Mutations in a minibinder against a Nudix hydrolase domain-containing protein

The binder covers a helix and the neighboring strands of a Nudix hydrolase domain-containing protein from Candidatus Campbellbacteria, a surface of hydrophobic side chains edged by charged ones. All structures and binding outcomes described here come from computation, not experiment.

Target sequence: MEAEVRVKETGRTSYAGFGIILQKNKKHGIDILVVMEDPNKKEGGARWENFFVKFPGGSIDSSDDIEKNSRLSGIKILSEVCGISFERLSDFPFFTAESESEEGKHLANFYLAKLEEGNPRPCKTLKSADMVSEEILRTFLKKNRLLKKHGQALEFLFYCLDQIRSGLDIPEEAKPLENFLKN

Starting binder, 71 residues: MKTLVEKGYDLLEEIFESEDSDESIKKFKKFLKEYGVDIDISFESDDKTSKKYQDDGEFLRIFKKIYDVNN

Computed backbone of the complex, before any changes:
């Protein structure tokens, strides 16, 4: 009794949420929060990804609920970076990096926020958390010093910034960035 | 046209690409002093697990100081 079964490989979707946390600086530019993991605080010893710059955040246990994913991502960020508060600029991701494996699909969502108060300090597994200028991060992006997905998100951020500053059309995802720059 | 931070990063790369890095380290330290940053940096072998996997967190802070002092 073999029913006609078309076995469909249905991957599970897993989520990560990261913050692109912005602050205006004196020169009409922005400073951006970046972090580095402490390889000595990771089980299994140092991993190669611990030597790259990234945005704060990580895995969240959520689903297709946009507001919940945004909120849980904010909680995850604040569990790793101490001494700050930030305002989320949208519940919709600014950038999403997708990857697939035999275990399923993984979505890394990157959310825009603005720094409200404080100076970032590393907590838990981070060794550093710093607000750094656009110029520095453009150099690090050029030198391939960000984790792949985080470099893609940063590349998209710089594309959007360049479009806004030139008065050109921007993706819908960048509207909160434009509003941030105007205010 | 290279920014000040780009020039600094190029000098840093010379340190990690060299078999004998003493000259490159002196050049990088001279660059830092020229642009107003006088800090004691170690480039011992424990800091060089791999050229691909250098710990950029410390260098981010150095470049932040250079940027802030010169801007």
């Amino acid at each position: 009794m073999e029913a006609e079964v078309r076995v469909k490989e249905t991957g599970r979707t897993s989520y990560a949420g990261f913050g692109i946390i912005l602050q205006k600086n004196k020169k009409h530019g922005i400073d951006i929060l970046v972090v580095m993991e402490d390889p000595n605080k990771k089980e299994g010893g140092a991993r190669w990804e611990n030597f790259f710059v990234k945005f704060p955040g990580g895995s969240i246990d959520s689903s297709d609920d946009i507001e919940k994913n945004s909120r849980l991502s904010g909680i995850k960020i604040l569990s790793e970076v101490c001494g700050i508060s930030f305002e989320r600029l949208s519940d919709f991701p600014f950038f999403t990096a997708e990857s697939e494996s035999e275990e399923g699909k993984h979505l890394a969502n990157f959310y825009l926020a603005k720094l409200e108060e404080g100076n970032p300090r590393p907590c838990k597994t981070l060794k550093s958390a710093d607000m750094v200028s656009e110029e520095i991060l453009r150099t690090f992006l050029k030198k391939n010093r960000l984790l792949k997905k985080h470099g893609q998100a940063l590349e998209f951020l710089f594309y959007c910034l360049d479009q806004i500053r030139s008065g050109l059309d921007i993706p819908e995802e960048a509207k909160p960035l434009e509003n941030f720059l105007k205010n | 046209m290279k920014t000040l931070v780009e020039k600094g990063y190029d000098l840093l790369e010379e340190i990690f690409e060299s078999e004998d890095s003493d000259e490159s380290i002196k050049k990088f330290k001279k660059f830092l002093k020229e642009y107003g940053v006088d800090i004691d940096i170690s480039f011992e072998s424990d800091d060089k697990t791999s050229k691909k996997y250098q710990d950029d967190g410390e260098f981010l802070r150095i470049f932040k100081k250079i940027y802030d002092v010169n801007n």

The binder's first and third helices flank target Ile136 and Phe140. Each design is compared with the parent sequence, the best so far, and mutations are always in the binder.

Design 1 combines Glu6Gln, Tyr9Phe and Tyr53His. In the first helix, Glu6 forms a salt bridge with target Lys142, and Tyr9 packs against target Thr139, Phe140, Lys143 and Arg145. Loop residue Tyr53 touches target Phe51. The set is predicted to be harmful. No reliable binding position emerges, so the lost salt bridge is only a possible cause.

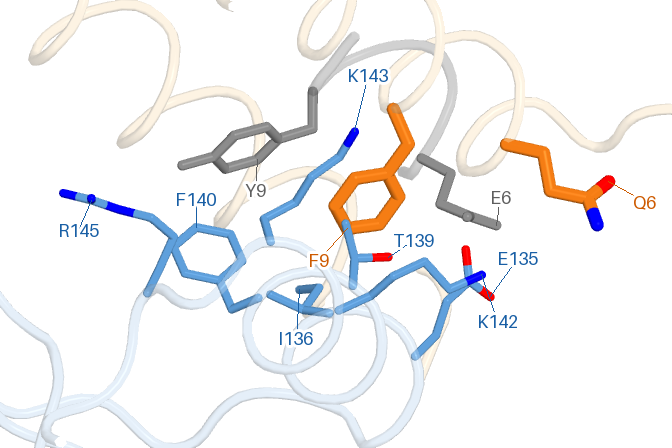
Tyr9Phe and Glu6Gln overlaid on the parent pose near target Thr139, Phe140, Lys142 and Lys143, with old side chains gray, new ones orange and target residues blue. The close-ups each come from a single predicted structure, whose polar contacts are dashed; only those that persist from model to model count as bonds in the text.

Design 2 makes Phe63Trp and Lys64Trp in the third helix, where Phe63 rests on target Ile136 and Phe140 and Lys64 hydrogen-bonds to the backbone of target Met131. It is predicted to bind far more weakly. Its placement is uncertain, but adjacent indole rings may be too bulky here.

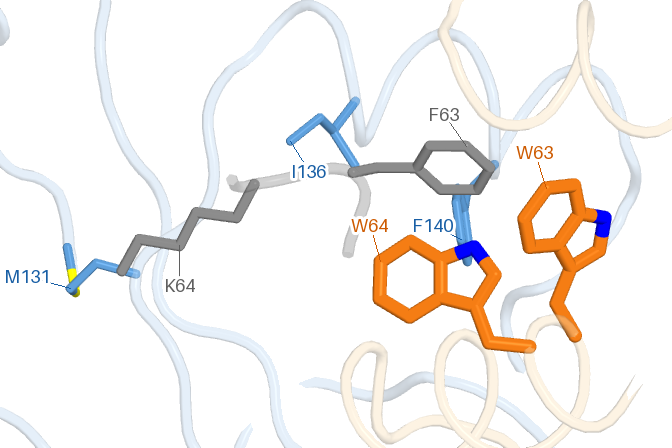
Phe63Trp and Lys64Trp overlaid on the parent pose beside target Met131, Ile136 and Phe140.

Design 3 carries Glu13Trp and Leu60Tyr. Glu13, in the first helix, pairs with target Lys143, while Leu60, in the third, contacts target Val53 and Phe140. These mutations are expected to reduce affinity. The complex cannot be modelled with confidence; removing a charge pair or pushing a hydroxyl into a nonpolar patch could be responsible.

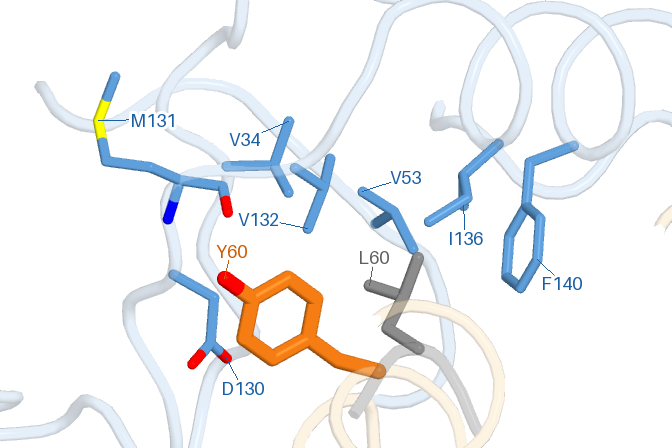
Leu60Tyr overlaid on the parent pose near target Val34, Val53 and Phe140.

Design 4 introduces Tyr53Glu and Asp56Pro in the loop before the third helix. Tyr53 touches target Phe51, and Asp56 lies against target Met36 and Phe140 while pairing with Arg145. The design is predicted to bind much more tightly and becomes the parent sequence. The binder shifts, with Pro56 on target Met36, Pro39 and Ala46, and Glu53 only grazing the target. Glu6 gains a salt bridge to target Lys143 as Glu13 loses its own, and Tyr9 trades target Phe140 for Trp48. Proline may stiffen the loop and suit its nonpolar neighbors, although neither mutation is tested alone.

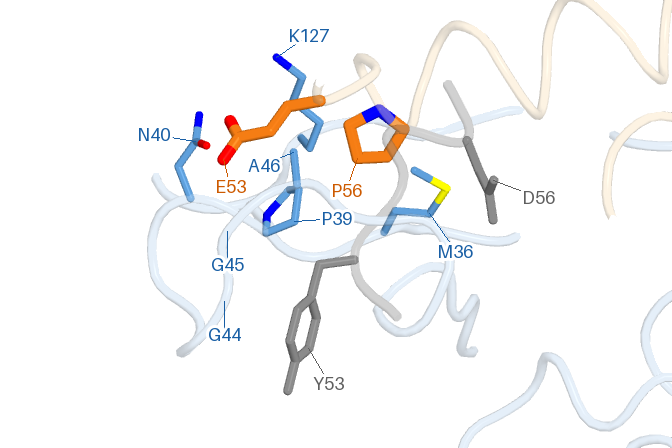
Asp56Pro and Tyr53Glu near target Met36, Pro39 and Ala46, with the old binder overlaid on the new pose.

Design 5 joins Leu4Ile, Glu53Lys and Phe63Tyr. Leu4, in the first helix, brushes target Glu135, Glu53 skims target Ala46 and Arg47, and Phe63 packs against target Phe51, Ile136 and Phe140. A large reduction in affinity is expected. The contacts change too little to explain it, though Tyr63 brings a hydroxyl into hydrophobic surroundings and Lys53 puts positive charge near target Arg47.

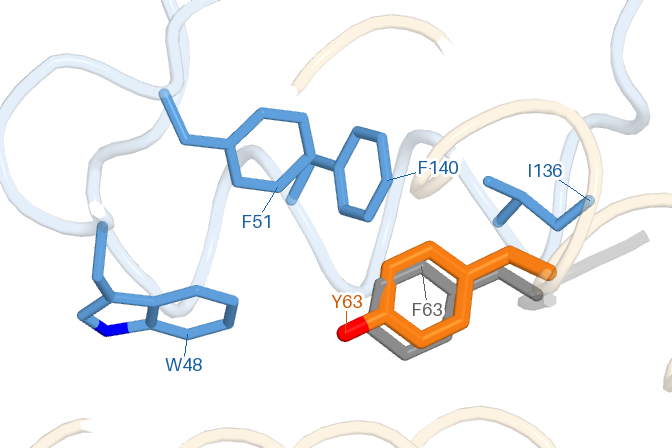
Phe63Tyr among target Trp48, Phe51, Ile136 and Phe140.

Design 6 contains Val5Ala, Glu13Asp and Asp55Tyr. Val5, in the first helix, sits against target Glu135, Ile136 and Thr139. Glu13 now touches target Trp48, and loop residue Asp55 pairs with target Lys127. The combination is predicted to be very harmful. No dependable pose is found, but shorter side chains at 5 and 13 could weaken packing, and tyrosine cannot keep the salt bridge.

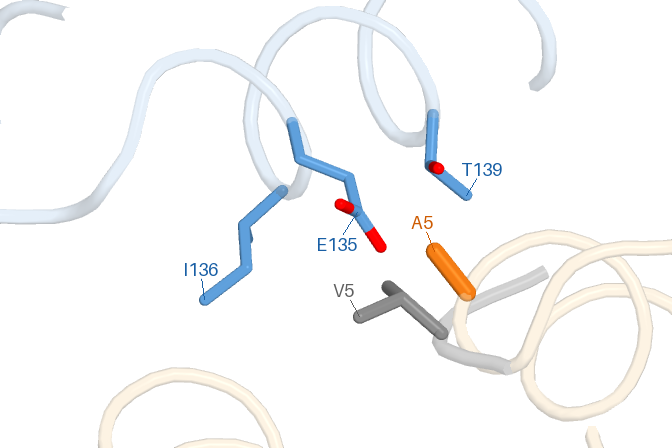
Val5Ala overlaid on the parent pose beside target Glu135, Ile136 and Thr139.

Design 7 places Thr3His and Val5Arg near the amino terminus. Both original residues contact target Glu135, and Val5 also meets Ile136 and Thr139. Binding is predicted to be far weaker. The binder has no well-defined position, so the cause is unclear. Together with design 6, the result suggests that position 5 needs a medium-sized hydrophobic side chain.

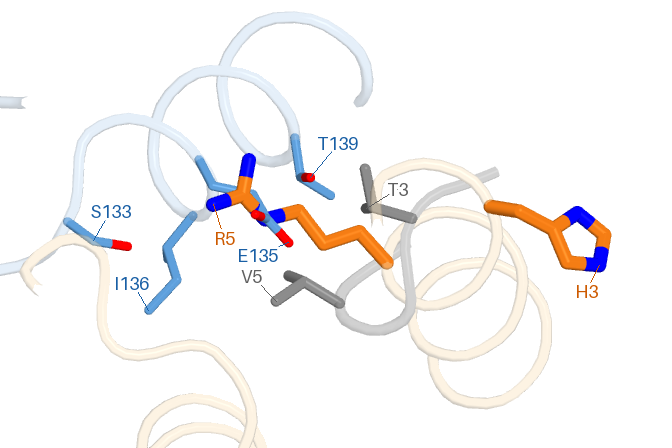
Val5Arg and Thr3His overlaid on the parent pose near target Glu135, Ile136 and Thr139.

Design 8 brings together Thr3Ser, Glu53Asn and Gln54Tyr. Thr3 packs against target Glu135, while loop residues Glu53 and Gln54 make only glancing contact around target Ala46. The mutations are expected to enhance affinity greatly, and all are carried into the new parent sequence. Ser3 hydrogen-bonds to target Glu135, and Asn53 rests on target Ala46. Tyr54 nestles among target Met36, Pro39, Ala46, Arg47, Asn50 and Phe51, hydrogen-bonding to the backbones of Ala46 and Asn50. Elsewhere, Glu13 gains a hydrogen bond to target Trp48, and Asp55 loses its salt bridge. Filling a largely unused site with an aromatic ring plausibly drives the gain, but that mutation is not isolated.

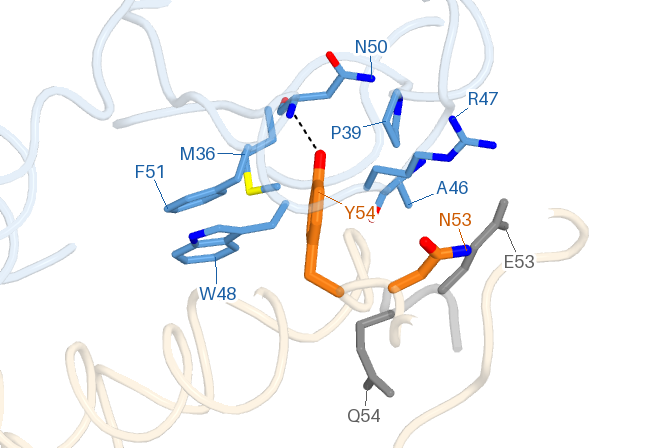
Gln54Tyr and Glu53Asn beside target Met36, Pro39, Ala46, Arg47, Asn50 and Phe51.

Design 9 has Pro56Leu and Leu60Phe. Pro56 now touches target Pro39 and Lys127, and Leu60 packs on target Met36 and Phe140. This pair is predicted to be strongly harmful. Leu56 meets target Met36 and Phe51, and Phe60 reaches across the strands to target Val34, Val53 and Val132. However, binder Asp46 loses its salt bridge to target Arg47. The broader contact may come at the cost of loop geometry.

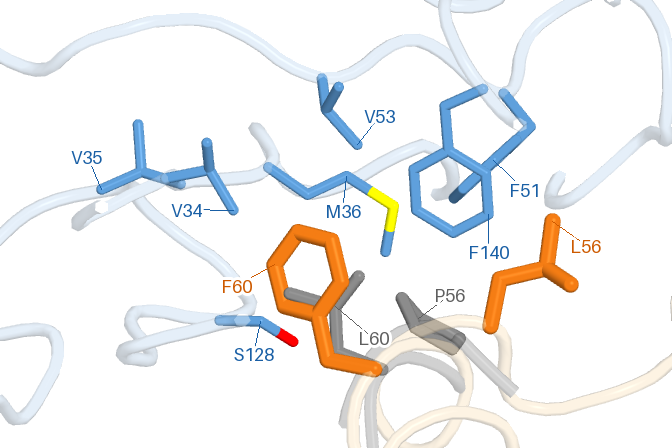
Leu60Phe and Pro56Leu near target Val34, Met36, Phe51, Val53 and Phe140.

Design 10 comprises Asp46Tyr, Phe59Leu and Tyr67Phe. Loop residue Asp46 pairs with target Arg47. In the third helix, Phe59 contacts target Trp48 and Phe51, and Tyr67 contacts target Ser133, Glu135 and Ile136. The design is predicted to bind much more weakly. The pose moves and Tyr46 makes no lasting contact, whereas Leu59 keeps its partners and Phe67 adds target His28. The missing salt bridge is a likely contributor.

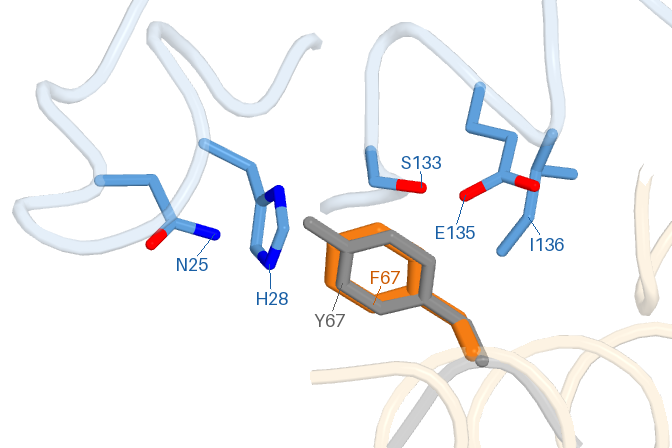
Tyr67Phe near target His28, Ser133, Glu135 and Ile136.

Design 11 applies Tyr9Phe and Glu13Lys. Tyr9 lies among target Trp48, Thr139, Phe140 and Lys143 and hydrogen-bonds to Arg145, while Glu13 hydrogen-bonds to target Trp48. Affinity is expected to fall sharply. Both new residues still touch target Trp48, but their hydrogen bonds disappear, as does the binder's Asp46 salt bridge. Packing alone seems insufficient here, and Lys13 may be repelled by nearby basic residues.

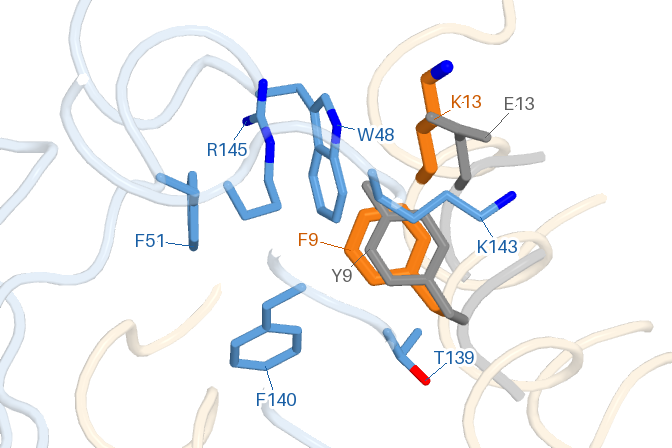
Tyr9Phe and Glu13Lys beside target Trp48, Phe140, Lys143 and Arg145.

Design 12 consists of Lys48Tyr and Phe59Ile. Loop residue Lys48 just reaches target Arg47, and Phe59 packs against target Trp48 and Phe51. The changes are predicted to be harmless but bring no clear gain, so the parent sequence stays. Tyr48 remains peripheral, and Ile59 exchanges target Trp48 for Met36 while keeping Phe51. Position 59 apparently does not require a ring.

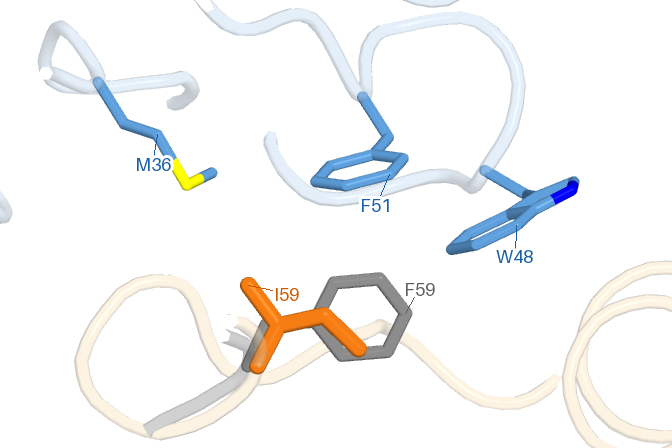
Phe59Ile near target Met36, Trp48 and Phe51.

Design 13 pairs Glu17Lys with Lys64Pro. Glu17, in the first helix, touches target Trp48. Lys64 packs on target Val132, forms a salt bridge with Asp130 and hydrogen-bonds to the Met131 backbone. The mutations are expected to reduce affinity substantially. Lys17 makes no stable contact, and Pro64 touches only target Ile136. Proline gives up the lysine's polar bonds and probably distorts the helix.

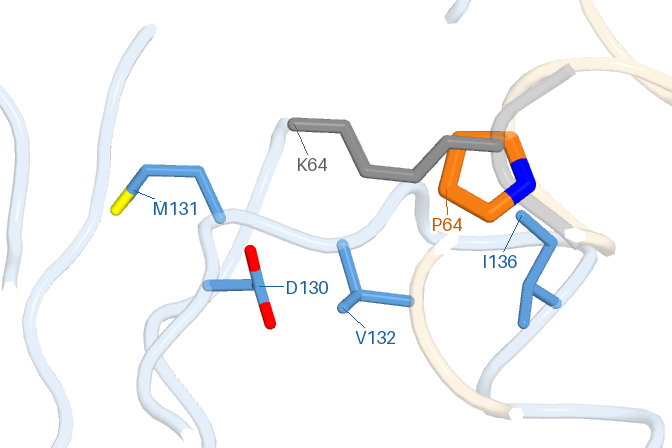
Lys64Pro beside target Asp130, Met131, Val132 and Ile136.

Design 14 includes Glu6Lys, Phe16Tyr and Phe63Tyr. Glu6 pairs with target Lys142 and Lys143, Phe16 in the first helix touches target Trp48, and Phe63 rests on target Ile136 and Phe140. Much weaker binding is predicted. No trustworthy pose results, but reversing a charge that faces lysines should cause repulsion, and the hydroxyl at 63 may add a penalty.

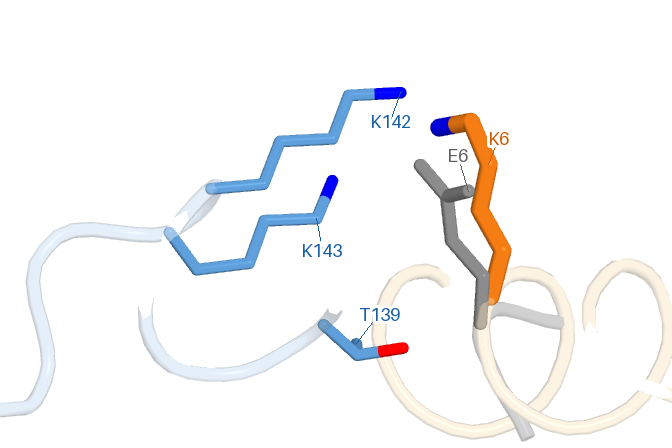
Glu6Lys overlaid on the parent pose near target Thr139, Lys142 and Lys143.

Design 15 makes Lys48Arg and Phe63Met. Lys48 grazes target Arg47, and Phe63 contacts target Ile136 and Phe140. The pair is predicted to be highly harmful. Arg48 only brushes target Gly44, while Met63 keeps target Ile136 but loses Phe140. Since position 48 is peripheral and tolerates tyrosine in design 12, the lost ring packing is the likelier cause.

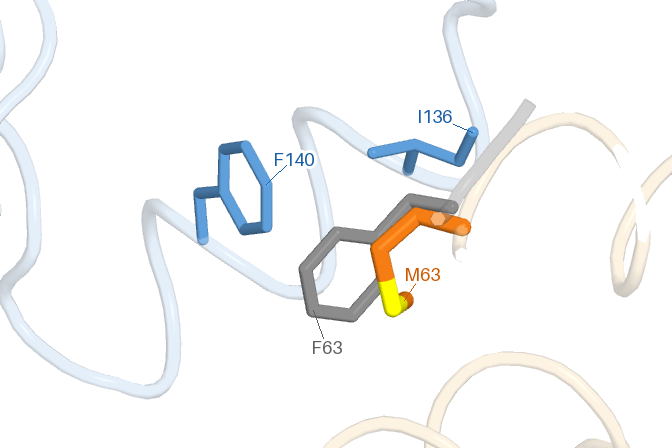
Phe63Met beside target Ile136 and Phe140.

Design 8 is the best overall. It differs from the start by Thr3Ser, Tyr53Asn, Gln54Tyr and Asp56Pro, and is predicted to bind far more tightly, with a confidently modelled interface.

Final binder: MKSLVEKGYDLLEEIFESEDSDESIKKFKKFLKEYGVDIDISFESDDKTSKKNYDPGEFLRIFKKIYDVNN

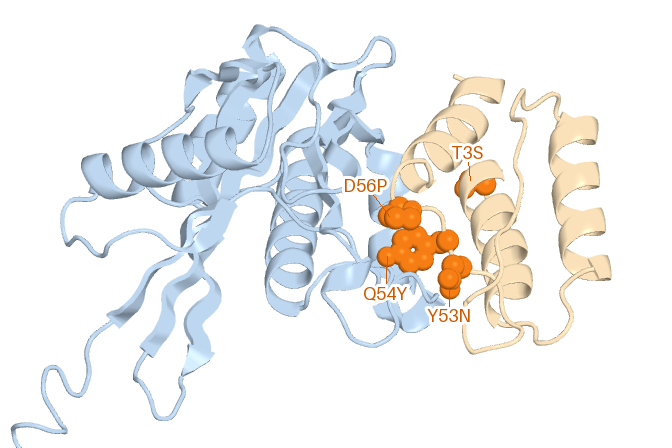
The final complex, with the target pale blue, the binder pale orange and side chains that differ from the start as orange spheres.

The predictions favor a hydrophobic center, with binder Val5, Leu60 and Phe63 covering target Ile136 and Phe140, and a nonpolar residue at 59 against target Phe51. In the loop, they favor tyrosine at 54 and proline at 56, facing the region around target Pro39. Around this center, they favor acidic Glu6 and Asp10 opposite target Lys142 and Lys143, Asp46 opposite target Arg47, and Lys64 opposite target Asp130. Binder Ser3, Tyr9 and Glu13 supply hydrogen bonds to target Glu135, Arg145 and Trp48, respectively. Because every design carries several mutations, these preferences remain inferences. The predictions argue against lysine at 6 or 13, a tiny or charged residue at 5, aromatic rings at 60, proline or tryptophan at 64, and exchanging Phe63 for tyrosine, tryptophan or methionine.